# Recognition of a DUF3305 protein by a nanobody

The target is a bacterial DUF3305 domain-containing protein, possibly a single domain of a longer chain.

Target sequence: MLSRKFPVALLMERRQIQQGYWILPHWQLLGVIAGNSLAGKDLGRVAVHSENNCEQFLWTGFGLRLFKDSAESYWYNLVGKTPSLFVVCRADTEYELAPFIVTADYDEAASHMEADDTVFSAPMPPEIYPWLEQYVVANYQPREKKKRKRKSWLEESKYGKGRPKIQQNRG

Starting nanobody: EVQLVESGGGLVQAGGSLRLSCVASGITVKNAYLAWYRQPPGNERDWVATILSSKTLYADSVKGRFTVSRDNAKNTLYLQMNSLEPEDTATYYCWDLRNSIWGQGTLVTVSS

In silico complex, binder last:
Amino acid sequence: MLSRKFPVALLMERRQIQQGYWILPHWQLLGVIAGNSLAGKDLGRVAVHSENNCEQFLWTGFGLRLFKDSAESYWYNLVGKTPSLFVVCRADTEYELAPFIVTADYDEAASHMEADDTVFSAPMPPEIYPWLEQYVVANYQPREKKKRKRKSWLEESKYGKGRPKIQQNRG
Amino acid sequence: EVQLVESGGGLVQAGGSLRLSCVASGITVKNAYLAWYRQPPGNERDWVATILSSKTLYADSVKGRFTVSRDNAKNTLYLQMNSLEPEDTATYYCWDLRNSIWGQGTLVTVSS
Repeated sequence: MLSRKFPVALLMERRQIQQGYWILPHWQLLGVIAGNSLAGKDLGRVAVHSENNCEQFLWTGFGLRLFKDSAESYWYNLVGKTPSLFVVCRADTEYELAPFIVTADYDEAASHMEADDTVFSAPMPPEIYPWLEQYVVANYQPREKKKRKRKSWLEESKYGKGRPKIQQNRG
Repeated sequence: EVQLVESGGGLVQAGGSLRLSCVASGITVKNAYLAWYRQPPGNERDWVATILSSKTLYADSVKGRFTVSRDNAKNTLYLQMNSLEPEDTATYYCWDLRNSIWGQGTLVTVSS
């Protein structure tokens, strides 16, 4: 069962950083904006600033889609210190770095980092929070089974280390 | 810590104008990336405008009628709303793209 696709746009920044003889690009996600006013736009990149070794771009045509199997990960995102969206990017011959996935699922974002994709995070847009929360309430059924094994108690307690530590994406 | 406080909302007749303010503390508005959002009654919040380094982005529904500006001396972001329509009725929020900070919002009601 698929949720609707929540329209978003991605604000990205490229700076050239000079270190001795090297000029190195540094990319960051400035933020994610969301809402129906962004719906229906084609996938694309628009330059919105270009000055002082800094370029800023708006990416349109993206959306956030929810999946039932990810509801537990969404819950941990929502209850974390800073609920976030994650933007997965890859190298691109036309744009140097291009986003291709927007997700609220930290585990999905982490798997892409392990695959050498570049992952940014940004604070969750405020209209997405209640929409995601409603989805989690409808689809996440926490089930705590008590297993009285001598060793398994310790292993389960170790599992609960937090992962939603992807904070602001600041360069 | 970052705080944003919206003000300037009220009742206005269709075709009228209103200016909203977002006073910031804990950040310098000159260097911040701020957005205006609005929440119509019974509906989701929706993006209105975002001010970046040299350009302001606007939703299509407000382009040409709304203008965002900064007053760096007062550390304040403004939203000038002209040619208001009843569909602009909403609670308006200022939001820092880099932080998850909202104010309480300011209500704008546009009557026919």

The site spans strand residues, including the target's L11, L30, I33, V48 and Q56, a helical turn at N36 to L38, and a proline-rich stretch from P123 to P126. Numbering runs sequentially along each chain, without an antibody scheme. Every structure and outcome here comes from computation, and none from an assay.

## 1. W95F

W95F looks like a large loss for predicted binding. The binder's W95, in CDR3, lies along the target's P123, M124, P125 and P126. With phenylalanine, no reliable binding arrangement emerges. Prolines stack well on aromatic faces, and the smaller ring probably covers too little of them.

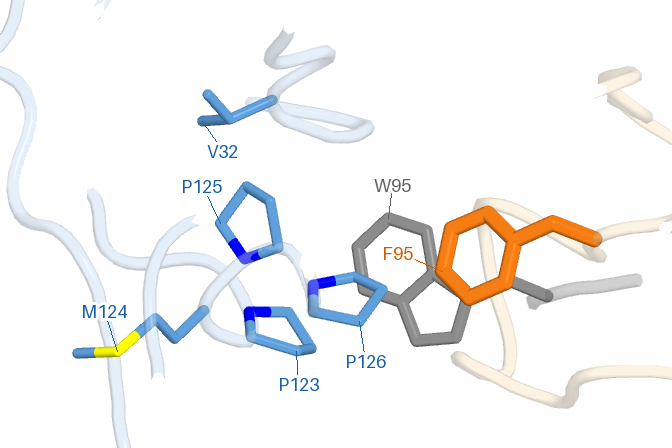
W95F beside target V32 and P123 to P126, with the old side chain gray, the new one orange and target residues blue. In every panel, a dashed line is a polar contact in that particular model; the text counts only contacts that most of the models share.

## 2. L57D

For modelled binding, L57D is very harmful. The binder's L57, in CDR2, rests against target V48 and L58, whereas the aspartate variant cannot be placed with confidence. A carboxylate is presumably costly to bury against these hydrocarbon side chains.

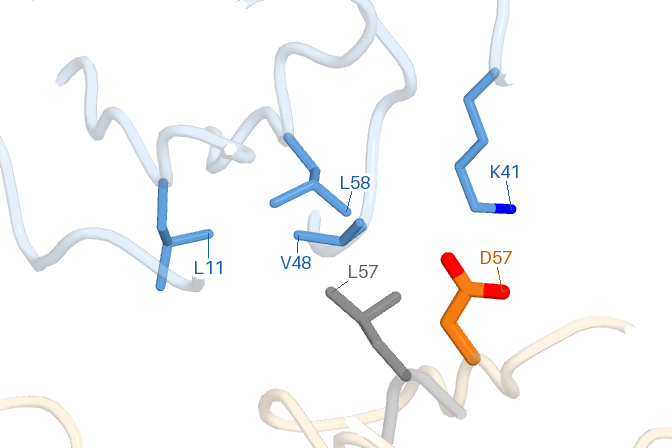
L57D with target L11, K41, V48 and L58.

## 3. T50K

The computed call on T50K is unfavorable. The binder's T50, in CDR2, only grazes target L11 and I33. The nanobody now docks differently, with lysine contacting target M113, hydrogen-bonding to its backbone and forming a salt bridge with D116. The original arrangement apparently cannot accommodate a long, charged side chain here.

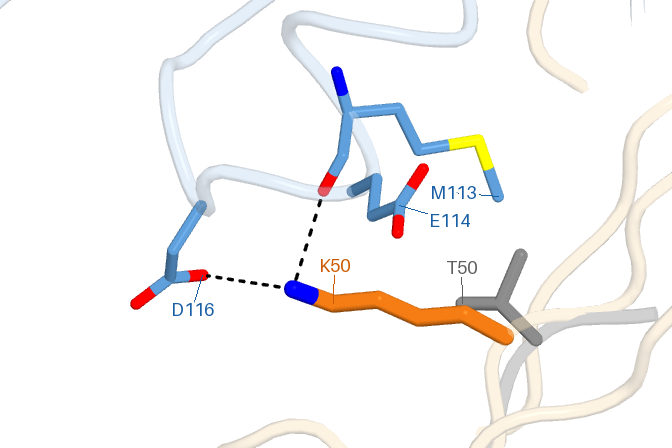
T50K with target M113, E114 and D116, the old binder overlaid on the new pose.

## 4. Y33Q

Y33Q makes for a worse predicted binder. In CDR1, Y33 leans on target L30 and hydrogen-bonds to Q56. Glutamine holds no consistent contact, and the binder also loses some packing against target M124, P126 and E127. The ring may help seat the wider interface.

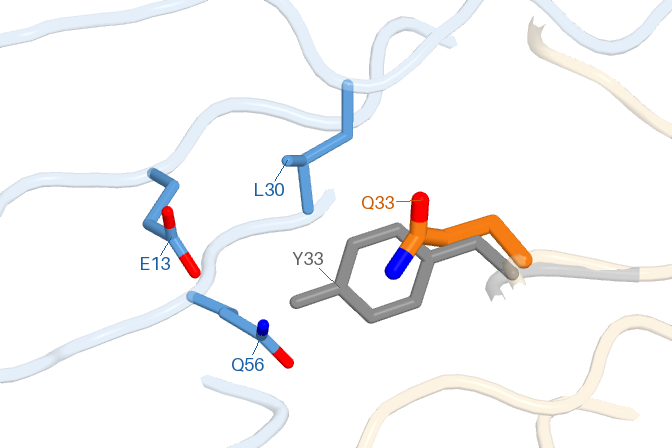
Y33Q with target E13, L30 and Q56.

## 5. L52N

With L52N in place, the binder falls far below the running best in prediction. Its CDR2 leucine packs against target L11 and V48; asparagine instead touches and hydrogen-bonds to Q56. The backbone bond between binder W47 and target A34 also disappears. A polar contact seems poor compensation for hydrophobic packing.

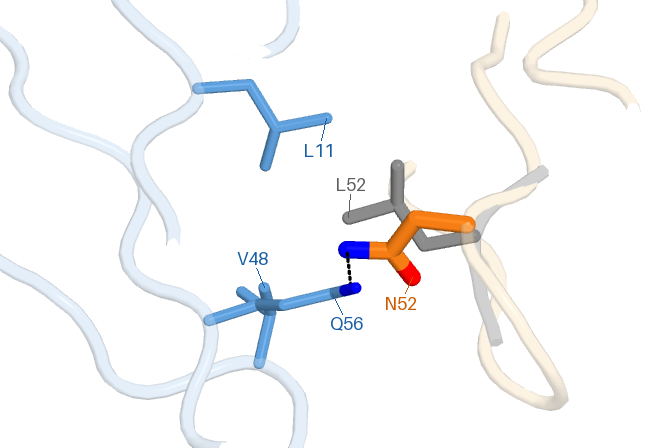
L52N with target L11, V48 and Q56.

## 6. L52H

Set against the running best, L52H is computed to do much worse. Histidine replaces the leucine facing target L11 and V48, and no dependable complex results. A flat, polar ring probably suits this nonpolar patch poorly.

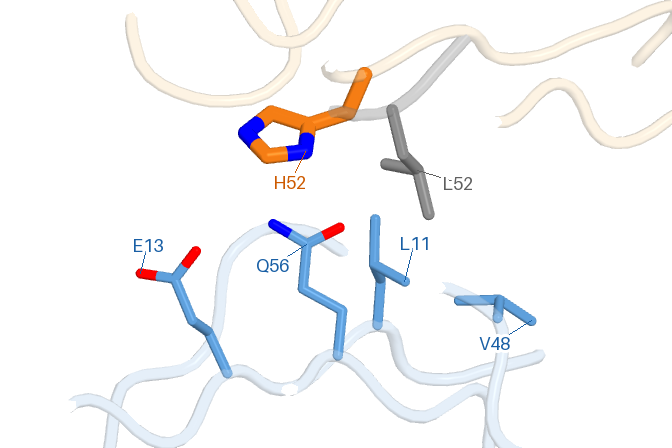
L52H with target L11, E13, V48 and Q56.

## 7. L57Y

L57Y reads as a heavy loss for modelled binding. Tyrosine keeps leucine's contact with target L58 but gives up V48, while binder Y37 and R45 lose packing around target P126 and E127. Shape evidently matters here as well as a nonpolar surface.

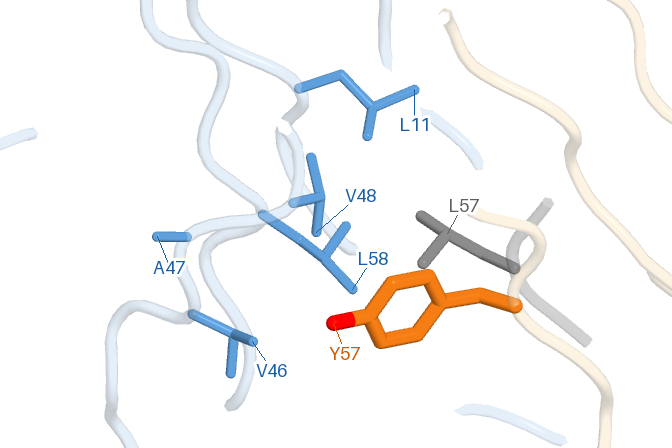
L57Y with target L11, V46, A47, V48 and L58.

## 8. L57K

For predicted binding, L57K is severely harmful. Leucine's fit against target V48 and L58 gives way to an uncertain placement of the whole binder. With both charges and a larger ring faring badly, the position appears to need a compact hydrophobe.

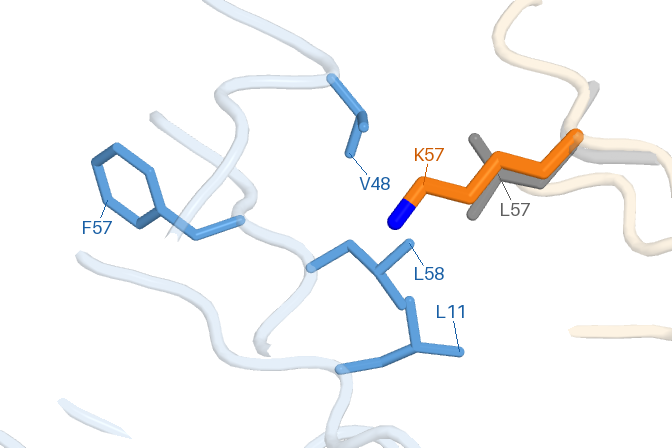
L57K overlaid on the earlier design's pose, with target L11, V48, F57 and L58.

## 9. L97Y

On L97Y, the computed verdict is strongly unfavorable. The binder's L97, in CDR3, brushes target L11, L30, G31, I33 and P123. Tyrosine presses more firmly on L11 and I33, but framework contacts with target R4, A34 and P126 are lost. Its bulk may wedge the partners apart.

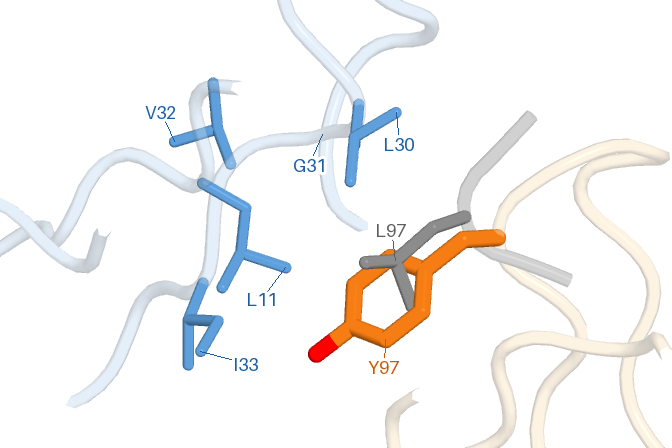
L97Y with target L11 and L30 to I33.

## 10. K55S

K55S makes for a better predicted binder and becomes the running best. The CDR2 lysine lies against target V48; serine only skims V48, H49 and Q56. Binder L52 gains packing on target L30 and Q56, although the binder's Y33, S53 and L57 each give up a contact. The shorter side chain may let the loop settle more favorably.

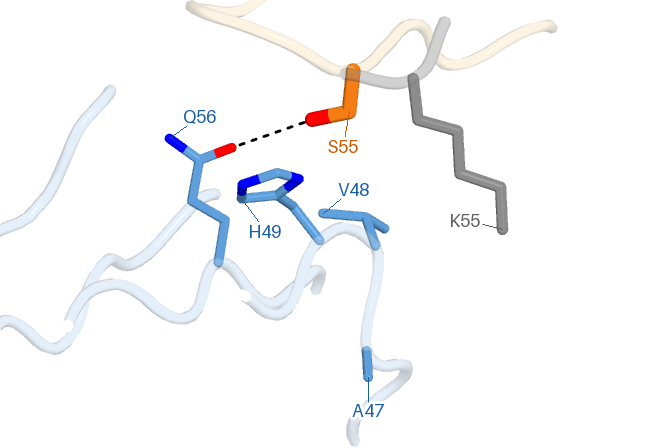
K55S with target A47, V48, H49 and Q56.

## 11. S100G

With S100G added, the binder outperforms the running best in prediction, so this mutation is carried forward alongside K55S. The CDR3 serine touches target P123, which glycine scarcely reaches. The contacts do not explain the gain, though glycine may ease the loop's backbone geometry.

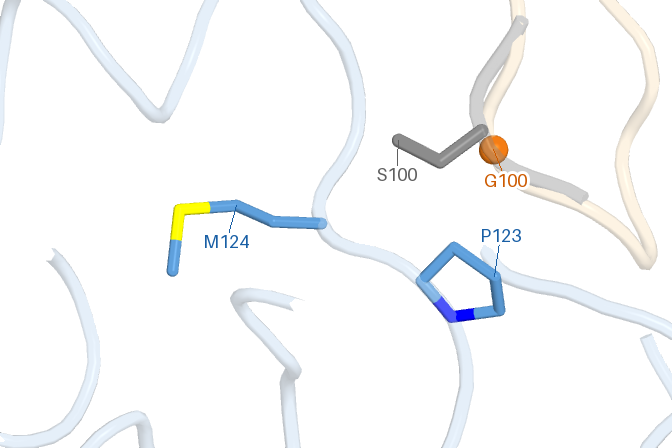
S100G with target P123 and M124.

## 12. A59D

Compared with the new running best, A59D is predicted to fare far worse. The CDR2 alanine hardly meets target S37, and aspartate hydrogen-bonds to it. However, binder D46 loses packing on target G35 and N36, and binder W47 loses its backbone bond to A34. Despite added contacts from binder L52 and S53, crowding beside D46, another acid, probably outweighs the new bond.

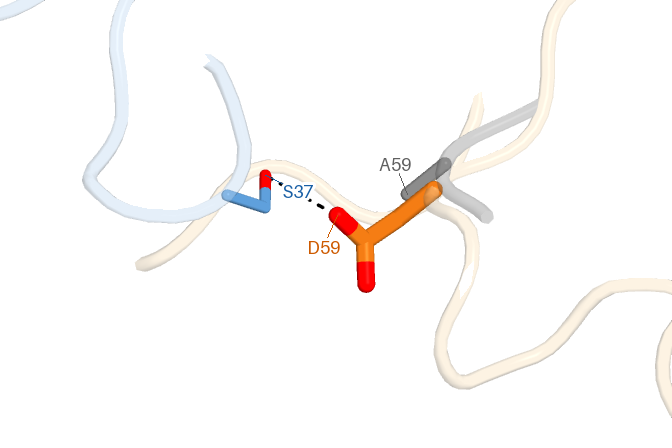
A59D with target S37.

## 13. L52D

L52D amounts to a large loss for computed binding. In the running best, the binder's leucine contacts target L11, L30 and Q56. Aspartate offers only a hydrogen bond to Q56, while binder S54 gains packing on target H49. As with asparagine and histidine, the likely cost is the missing hydrophobic fit.

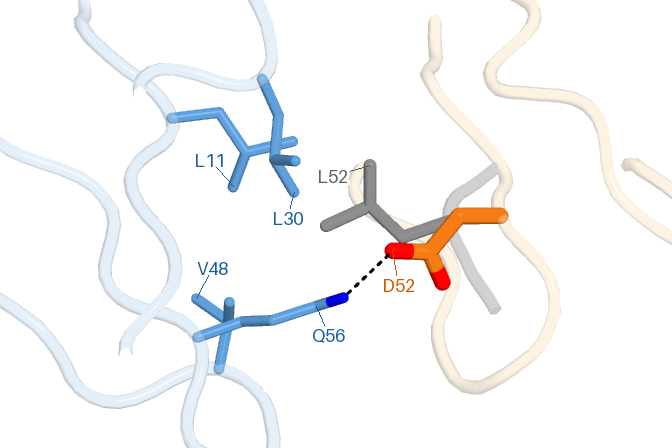
L52D with target L11, L30, V48 and Q56.

## 14. T50R

For modelled binding, T50R is highly detrimental. Where threonine lightly touches target L11 and I33, arginine packs against L11 and hydrogen-bonds to Q56, but the nanobody changes pose. Like lysine, it seems too long or too charged for the original fit.

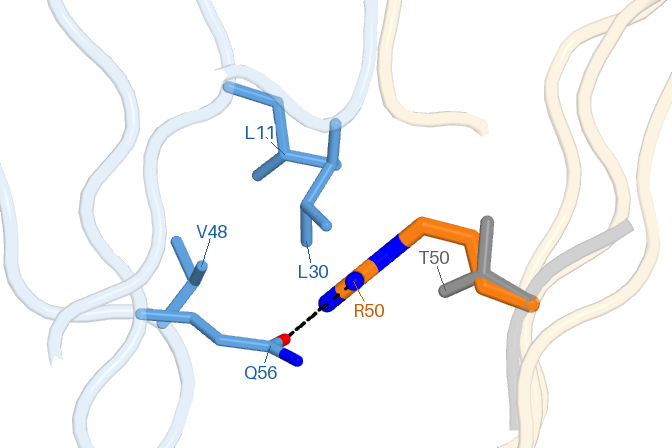
T50R with target L11, L30, V48 and Q56, the old binder overlaid on the new pose.

## 15. R98F

The prediction for R98F is sharply unfavorable. The binder's R98, in CDR3, has only glancing contact with target L30 and P123 in the running best. Phenylalanine instead meets N169 and R170 near the target's C-terminus. Binder S53 gains contact with target H49, but D46 loses N36 and L52 loses Q56, so the ring may unsettle the main site.

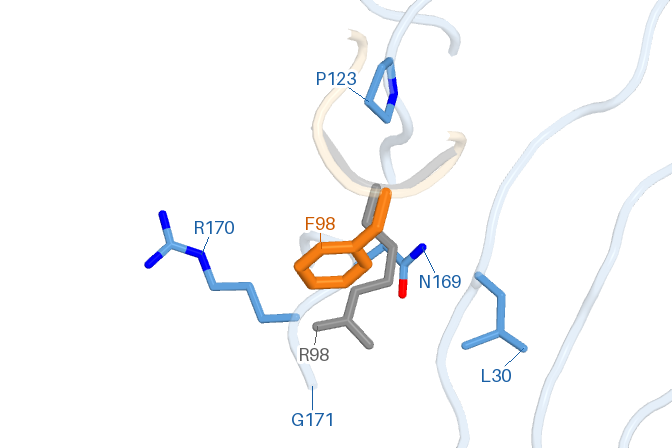
R98F with target L30, P123 and N169 to G171.

## 16. R98L

R98L makes for a much weaker predicted binder. Leucine turns arginine's light touch on target L30 into real packing, yet the backbone bond from binder W47 to target A34 is lost. Local contacts explain neither result at position 98 well; arginine's charge or tolerance of solvent may matter.

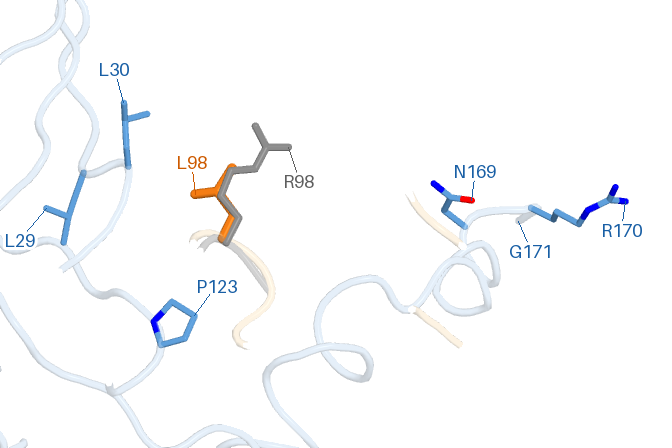
R98L with target L29, L30, P123 and N169 to G171.

## 17. W95Y

With W95Y in place, the modelled binder underperforms the running best. Of the target stretch from P123 to P126 that tryptophan covers, tyrosine retains only P126. As with phenylalanine, a single ring appears too small.

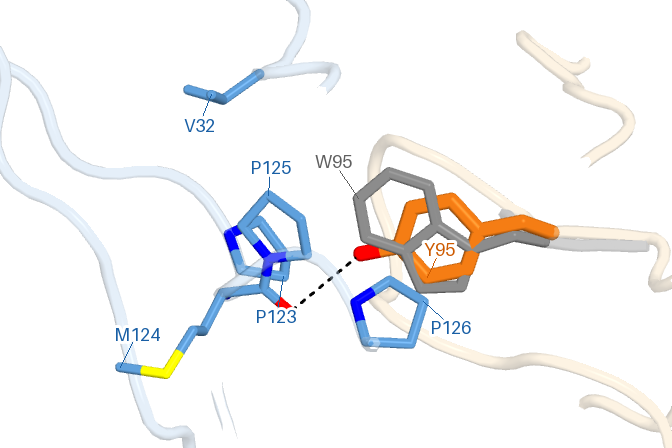
W95Y with target V32 and P123 to P126.

## 18. S55E

Measured against the running best by computation alone, S55E does worse. By this stage, the binder's S55 both touches target V48 and hydrogen-bonds to its backbone. Glutamate keeps the packing but loses the bond, and added contact between binder S53 and target H49 does not compensate. A small hydroxyl seems to suit this spot better than either long, charged side chain.

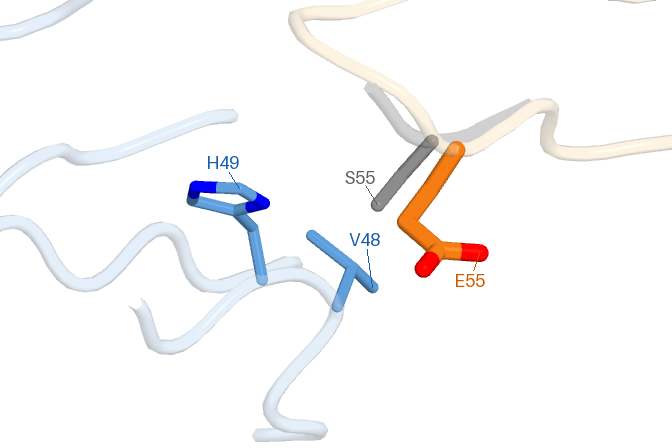
S55E with target V48 and H49.

## What the target asks of a binder

The best design carries K55S and S100G. Its modelled interface is confident, and it is predicted to bind far better than the start.

Final sequence: EVQLVESGGGLVQAGGSLRLSCVASGITVKNAYLAWYRQPPGNERDWVATILSSSTLYADSVKGRFTVSRDNAKNTLYLQMNSLEPEDTATYYCWDLRNGIWGQGTLVTVSS

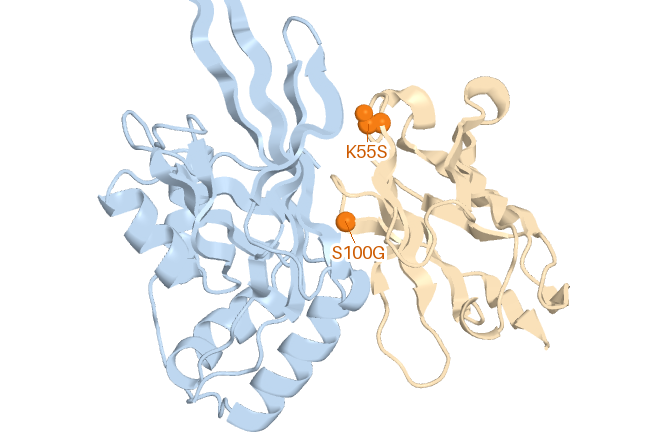
The final complex, with the target pale blue, the binder pale orange and the side chains that differ from the start as orange spheres.

The predictions favor a broad tryptophan at binder position 95 over the target's prolines, leucines at 52 and 57 against its hydrophobic strands, and tyrosine at 33 beside L30. They also favor serine at 55, glycine at 100 and keeping arginine at 98.

The framework carries much of the modelled interface, although it was never mutated. Binder Y37, D46 and W47 hydrogen-bond along target A34 to S37, binder D60 pairs with target K41, and binder Y37, R45 and W102 surround target P126.

The predictions disfavor polar replacements for the CDR2 leucines, long basic side chains at 50, tyrosine at 57 or 97, and aspartate at 59. A new local contact tends not to pay when it comes with a changed pose or a disturbed framework.